Interviewer: What surface does this binder cover?

Designer: It covers a mostly helical patch on an AAA+ ATPase domain-containing protein from weevils (Curculionidae). A phenylalanine and a leucine offer nonpolar surface there, among glutamines, glutamates and lysines. The structures and binding effects, however plausible, are computed rather than measured.

Interviewer: The target sequence, possibly one domain of the full protein, is: MKHLLITGDPGVGKTTLVKKIIENLSKSSILFDGFITEEVRNHSFHRTGFEVRLLKSNDVAVLADKNKKQSSDQGVKQLGPYTVYVANFEQLTLQLISFFENGILIIDEIGKMELFSKKFEQCVETAFKKKNIRILATVPVRGPPFVAALKRDNGCQLFTVTRENRDSLVNEISRLLISSS

The starting design, a 70-residue minibinder, is: SEEEEAERYERKAEKLYREISRFGPRARREFSRLGRRATRRARTLLEYYRILYRAAREFVRRVRRRRGRQ

Predicted complex (target, then binder):
Amino acid sequence: MKHLLITGDPGVGKTTLVKKIIENLSKSSILFDGFITEEVRNHSFHRTGFEVRLLKSNDVAVLADKNKKQSSDQGVKQLGPYTVYVANFEQLTLQLISFFENGILIIDEIGKMELFSKKFEQCVETAFKKKNIRILATVPVRGPPFVAALKRDNGCQLFTVTRENRDSLVNEISRLLISSS
Amino acid sequence: SEEEEAERYERKAEKLYREISRFGPRARREFSRLGRRATRRARTLLEYYRILYRAAREFVRRVRRRRGRQ
């Protein structure tokens, strides 16, 4: 049984693909939980930030916005135009990842912003080793060394999303997650 | 190593998490609050699990005393 990684260019529809897979899992008896990352846009549809939402509780935290804060705050990092609220992310996600009991753990995304948290990185690394959990994660095409290591891990199967294969991947990945039980 | 010790405390905290979960939804919410508190205090994952384990252990001890068990 392999963990499943979804990669692809920004804007290709990785989160939309994951949401459609979640719909299929919801129609089955498969146990799952996790989180997704969604864009926040202003009234002119310009992206202003990112939020993380837990799938079962619907708890939400701001992951990043374009608010200007000094980087000396321990819970705050900068990535391009974004202020990244690492502490918010940790408070929302660490307990879920640590104590998810069994089934499919959905992680959208293991990327540059999230990996500012060393606690998150270590927690995810441990989760990938657990025998009763199968991970479905999105990862960027180019990411920190931890992402590159996951993509080369023999315990992981990598799917690259393109505009051409997006719809067929929903069915393929859903079937893998549901039928391998 | 620090990673090995963090895994040990994770397992300790996991056992308490499962016990707390059986107490009902109020107890699960309290564990969530303990987790958020631990996140704010801890700089490392080891510290996170230590703080969480110790707080959860004390919570479980109080619940057990109210039920007449240890």

How do they fit together?

Designer: The binder's A13, E14 and Y17 in helix 1, F31 in helix 2, and Y49 and L52 in helix 3 gather around the target's F99. The backbones of binder residues T39 and A42 hydrogen-bond to target K119. Each step edits the parent, meaning the best design so far, and is compared with it.

Interviewer: What does Y17F do in helix 1?

Designer: Predicted affinity falls sharply. The tyrosine rests against the target's F99, whereas the phenylalanine variant cannot be placed on the target with confidence. Only the hydroxyl is removed, so that group seems to matter, though the contacts do not show why.

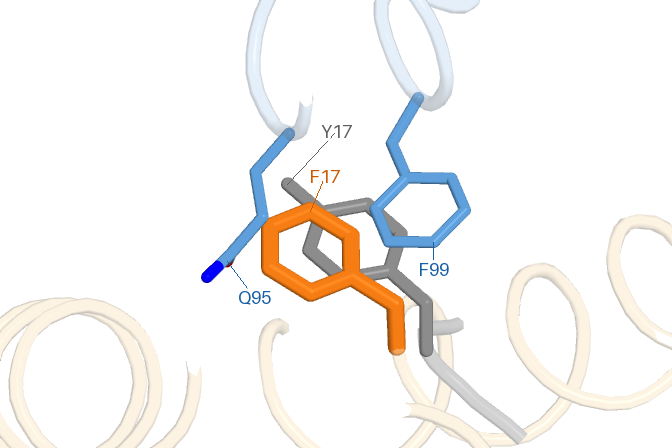
Y17F is shown with target Q95 and F99, with the old side chain gray, the new one orange and target residues blue. Each close-up shows one of several predicted models, with close polar atoms joined by dashes; only those that persist from model to model count as bonds in the text.

Interviewer: And R18S, next door?

Designer: It is strongly disfavored by the calculation. The arginine forms a salt bridge with target E101, and with serine no reliable binding arrangement emerges. A short, neutral side chain presumably cannot replace that long reach to a negative charge.

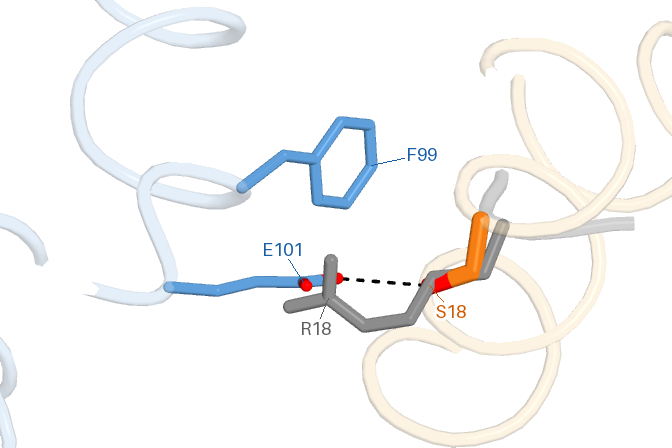
R18S is shown with target F99 and E101.

Interviewer: How does A13N fare, in the same helix?

Designer: Predicted affinity is about unchanged, so the parent stays. Asparagine lies against target F99 as alanine does, suggesting room for a somewhat larger, polar group. Elsewhere, the binder's F31 backbone and S32 gain hydrogen bonds to target Q95, while its Y48 loses contact with target L94.

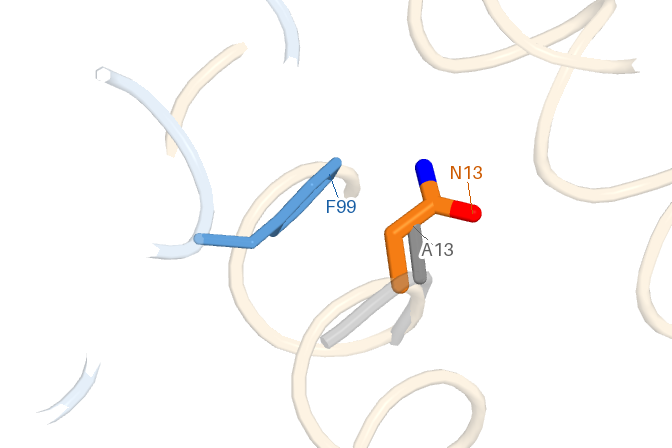
A13N appears beside target F99.

Interviewer: What about Y17M?

Designer: That variant is a far poorer predicted binder. The tyrosine's contact with target F99 gives way to an uncertain placement of the whole binder. Methionine is hydrophobic and flexible, but those qualities apparently cannot stand in for a ring bearing a hydroxyl.

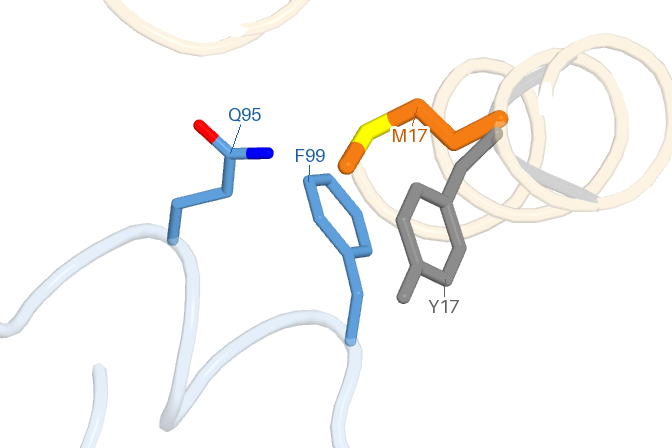
Y17M is drawn with target Q95 and F99.

Interviewer: What comes of E10P, earlier in helix 1?

Designer: It is predicted to be harmless, but is not carried forward. Glutamate's salt bridge to target K130 goes, and proline makes no lasting contact. The binder's E14 takes up a bridge to that lysine, which may compensate, while its L45 loses touch with target K119.

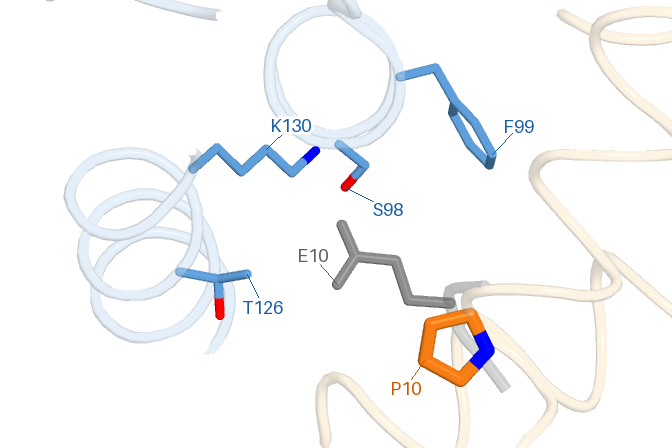
E10P is shown with target S98, F99, T126 and K130.

Interviewer: What happens with Y49L in helix 3?

Designer: Predicted affinity is much lower. The tyrosine hydrogen-bonds to target S98 and nestles against both it and F99, while leucine yields no trustworthy model of the complex. Leucine is shorter and has no hydroxyl, so it probably lacks both the reach and the polar interaction.

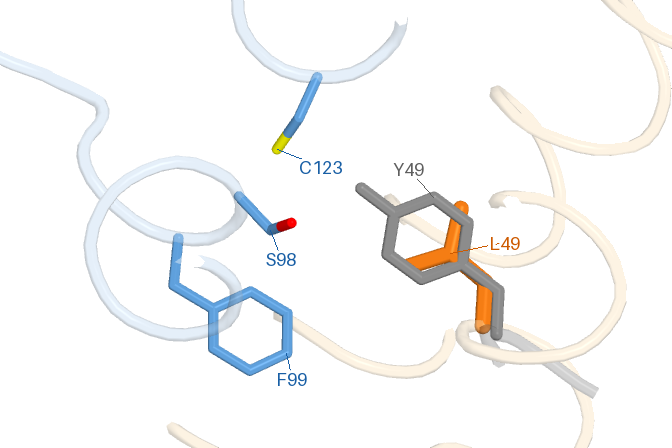
Y49L appears with target S98, F99 and C123.

Interviewer: And Y17A?

Designer: The calculation heavily disfavors it. The ring that meets target F99 shrinks to a methyl group, and the binder's placement becomes uncertain. Taken with phenylalanine and methionine, this suggests that the position needs the whole tyrosine side chain.

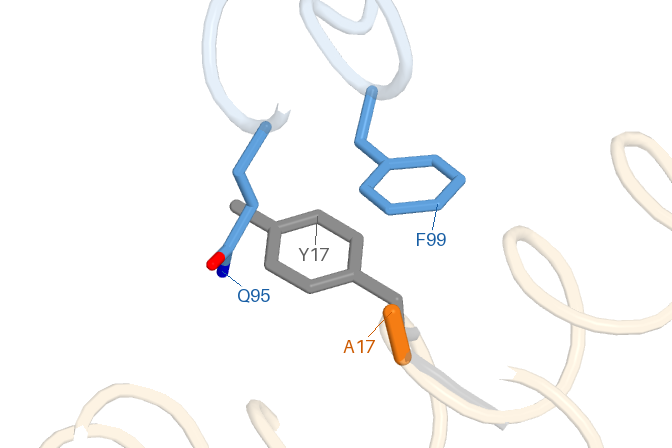
Y17A is drawn with target Q95 and F99.

Interviewer: What does A42D do, in the loop between helices 2 and 3?

Designer: It is predicted to be very harmful. Alanine's backbone hydrogen-bonds to target K119, but with aspartate there is no dependable bound structure. Although a negative charge near lysine looks attractive, it may disturb how the loop presents its backbone.

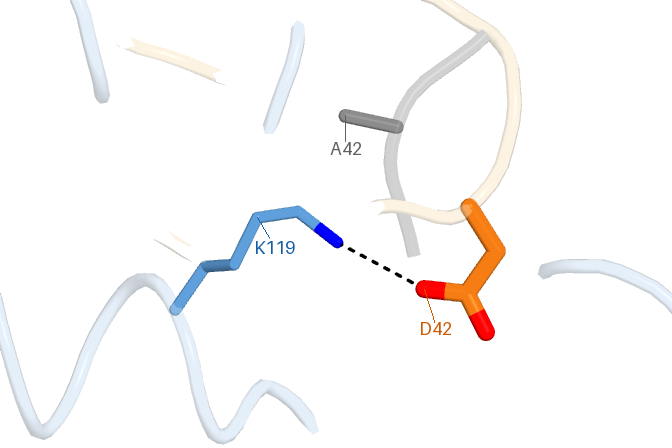
A42D is shown with target K119.

Interviewer: How does F31Q turn out, in helix 2?

Designer: Predicted affinity falls. Phenylalanine leans on target Q95 and F99, and the glutamine variant has no clear position on the target. A polar amide may be a poor fit among nonpolar neighbors, whether at the interface or within the binder.

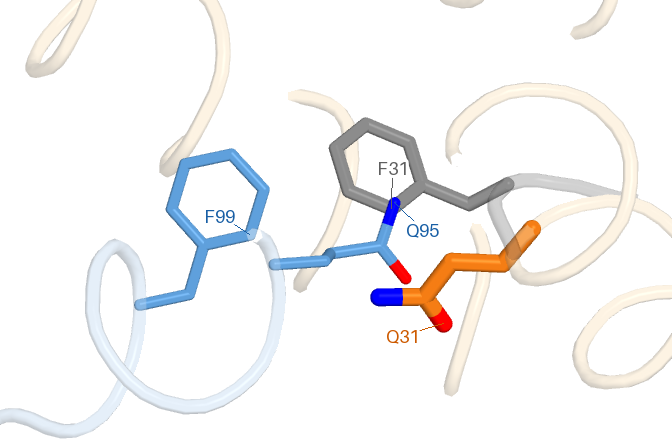
F31Q appears with target Q95 and F99.

Interviewer: And R26E, in that same helix?

Designer: Predicted affinity rises sharply, and this becomes the parent. Neither arginine nor glutamate keeps contact with the target, so direct contacts do not explain the gain. Reversing a charge in such an arginine-rich binder might ease internal repulsion or shift how the helices sit.

The interface does rearrange. Hydrogen bonds appear from the binder's S32 backbone to target Q95, and from its R36 and Y48 to the backbones of target Q91 and Q95, respectively. Meanwhile, binder F31 leaves target Q95 and F99, and binder T39 leaves target E90.

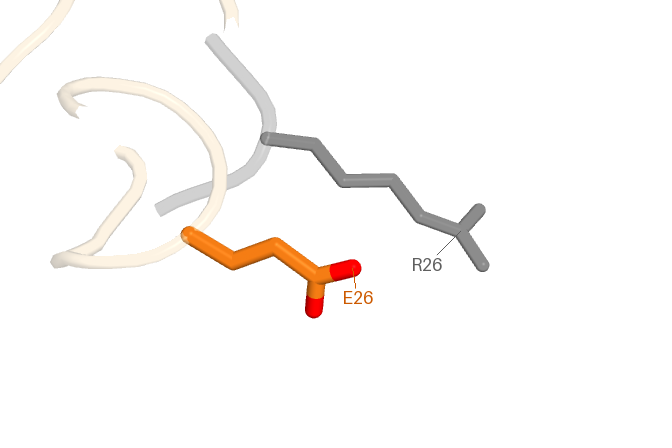
R26E is shown with no target residue near enough to draw.

Interviewer: What about R43E, in the loop?

Designer: It gives a poorer predicted binder than the new parent. Both arginine and glutamate only graze target K119, and the binder's S32 backbone loses its hydrogen bond to target Q95. The effect of swapping arginine for glutamate evidently depends on where the swap is made.

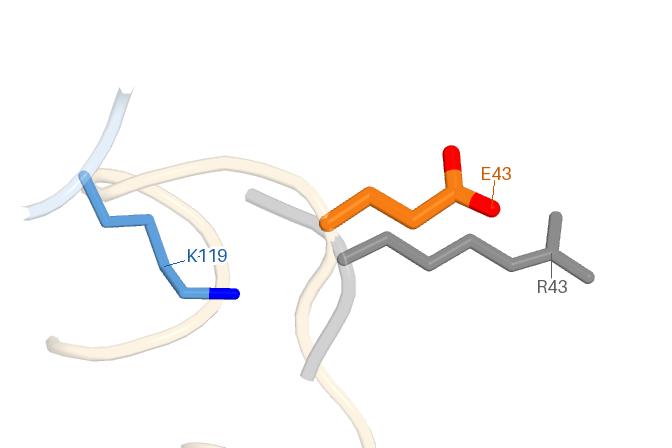
R43E is drawn with target K119.

Interviewer: What comes of A42S, beside it?

Designer: The edit is favored by the calculation and joins R26E in the parent. Serine keeps alanine's backbone hydrogen bond to target K119 and adds a bond through its hydroxyl. That small, neutral group plausibly reinforces the loop's hold without displacing it.

Elsewhere, binder F31 returns to target Q95 and F99, and binder E3 comes near the like-charged target E125. The binder's S32 loses its bond to target Q95, and its R36 loses a salt bridge to target D59 and the bond to target Q91's backbone.

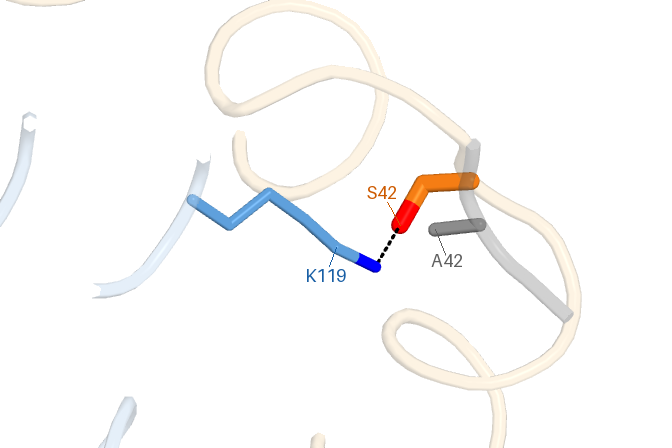
A42S is shown with target K119.

Interviewer: Back in helix 1, how does A13G fare?

Designer: Predicted affinity is lower. Alanine's methyl group sits against target F99, which glycine scarcely reaches. Binder L45 also loses target C123, and new links from binder E14 to target K130 and from the binder's F31 backbone to target Q95 do not make up the difference. Since asparagine is tolerated, having a side chain here seems to matter, for contact or for helix stability.

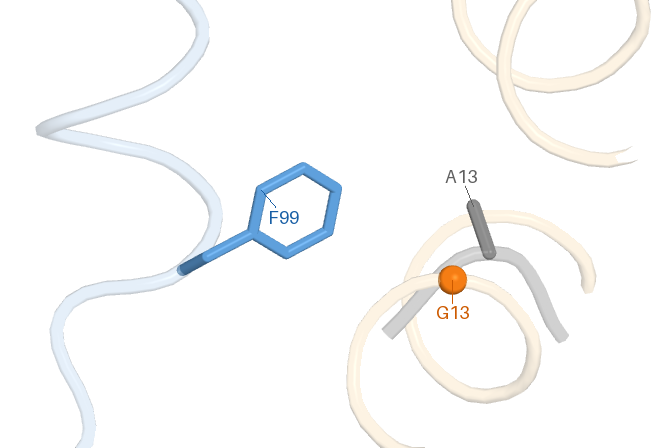
A13G appears beside target F99.

Interviewer: What does T39A do in helix 2?

Designer: It is predicted to be helpful, and the parent takes it on. Like threonine, alanine fits against target E90 and Q91 and hydrogen-bonds through its backbone to target K119. Binder R40 now touches and hydrogen-bonds to target Q91, binder Y48 bonds to target Q95's backbone, and binder E3 is no longer close to target E125. Alanine is smaller and suits helices better, which may let this stretch settle more comfortably.

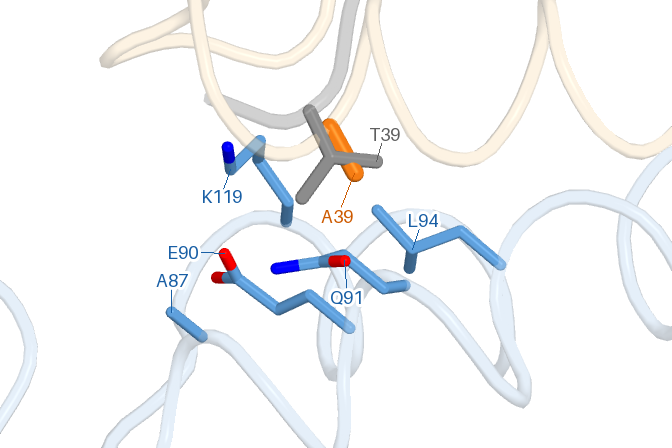
T39A is drawn with target A87, E90, Q91, L94 and K119.

Interviewer: And S42D, in the loop?

Designer: Predicted affinity falls steeply. Aspartate forms a salt bridge with target K119, but serine's backbone and side-chain hydrogen bonds to it disappear, as does the bond from the binder's A39 backbone. Binder F31 also leaves target Q95 and F99, although binder R36 gains a bridge to target D59. As A42D suggests too, charge pairing seems a poor substitute for well-placed hydrogen bonds here.

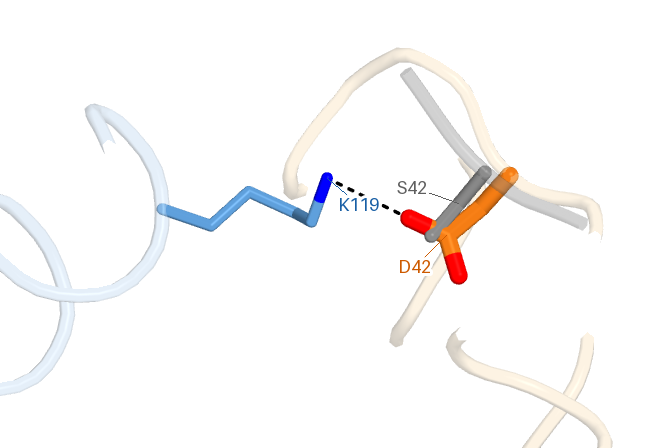
S42D is shown with target K119.

Interviewer: What happens with E14Q in helix 1?

Designer: Predicted affinity holds roughly level, and the parent is unchanged. Glutamine keeps glutamate's contact with target F99, adds a hydrogen bond to its backbone, and touches and bonds to target E101. Such polar bonds may gain little because they replace bonds to water.

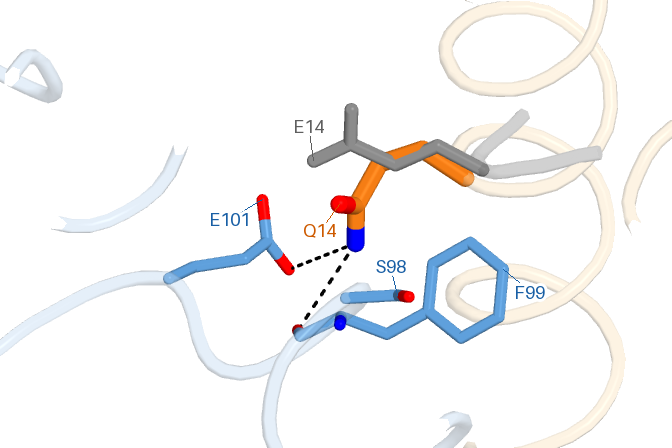
E14Q appears with target S98, F99 and E101.

Interviewer: How about E10Y?

Designer: The calculation neither favors nor disfavors it, so glutamate stays. Tyrosine trades the salt bridge with target K130 for a hydrogen bond, lies against target S98 and F99, and bonds to that serine's backbone. Binder L45 loses contact with target C123. With proline also tolerated, this position appears undemanding.

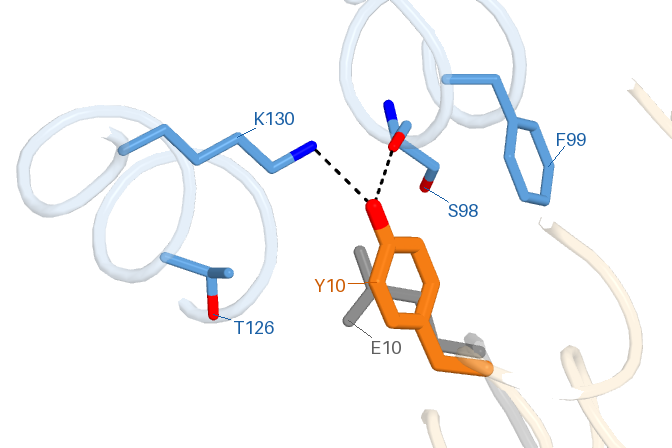
E10Y is drawn with target S98, F99, T126 and K130.

Interviewer: What does F31L do in helix 2?

Designer: It is predicted to be harmless, though it does not replace the parent. The ring's contacts with target Q95 and F99 give way to a hydrogen bond from leucine's backbone to Q95. Binder Y17 gains contact with target Q95 and binder R18 bonds to target F99's backbone, while binder A13 loses touch with that phenylalanine. Set beside glutamine, leucine suggests that hydrophobic character matters more here than the ring.

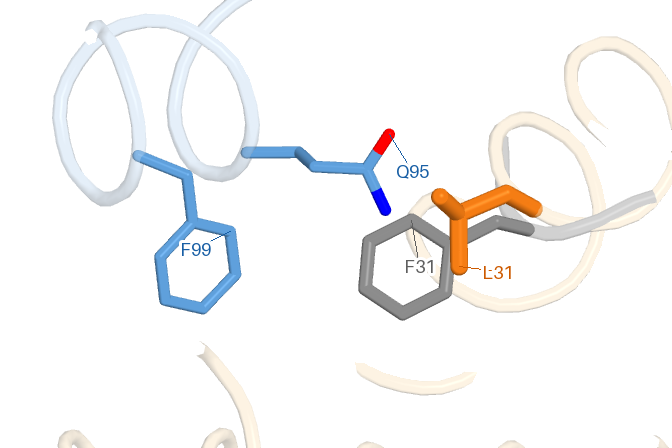
F31L is shown with target Q95 and F99.

Interviewer: Which design comes out best overall?

Designer: The one carrying R26E, T39A and A42S, a far better predicted binder than the start, with a confidently modelled interface. Its sequence is: SEEEEAERYERKAEKLYREISRFGPEARREFSRLGRRAARRSRTLLEYYRILYRAAREFVRRVRRRRGRQ

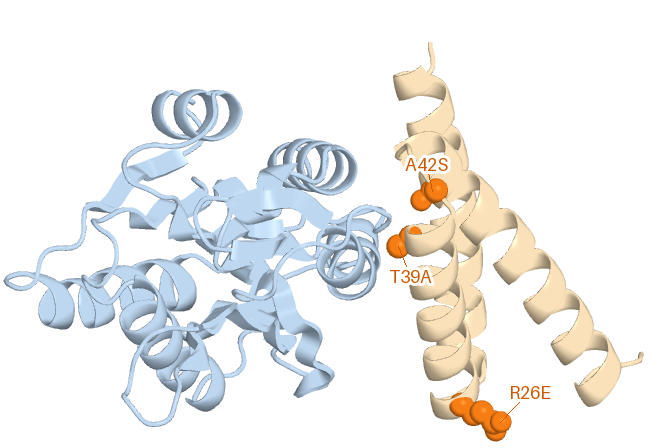
The whole final complex shows the target in pale blue and the binder in pale orange, with side chains that differ from the start as orange spheres.

Interviewer: So what does this target want from a binder?

Designer: The predictions favor a close fit around target F99 and neighboring S98. On the binder, that means tyrosines at 17 and 49, a hydrophobic residue at 31, and a side chain such as alanine or asparagine at 13. Arginine is favored over serine at 18, although its salt bridge is not among the final contacts. Binder L45, Y48 and L52 also line the interface, but no step tests them.

At target K119, the predictions favor backbone hydrogen bonds from small binder residues, alanine at 39 and serine at 42, with the serine hydroxyl joining in. Away from the interface they favor glutamate at 26, while binder positions 10 and 14 accept the alternatives tried. They argue against replacing either of those tyrosines, and against glycine at 13, glutamine at 31, aspartate at 42 and glutamate at 43, however inviting an acid looks beside the target's lysine.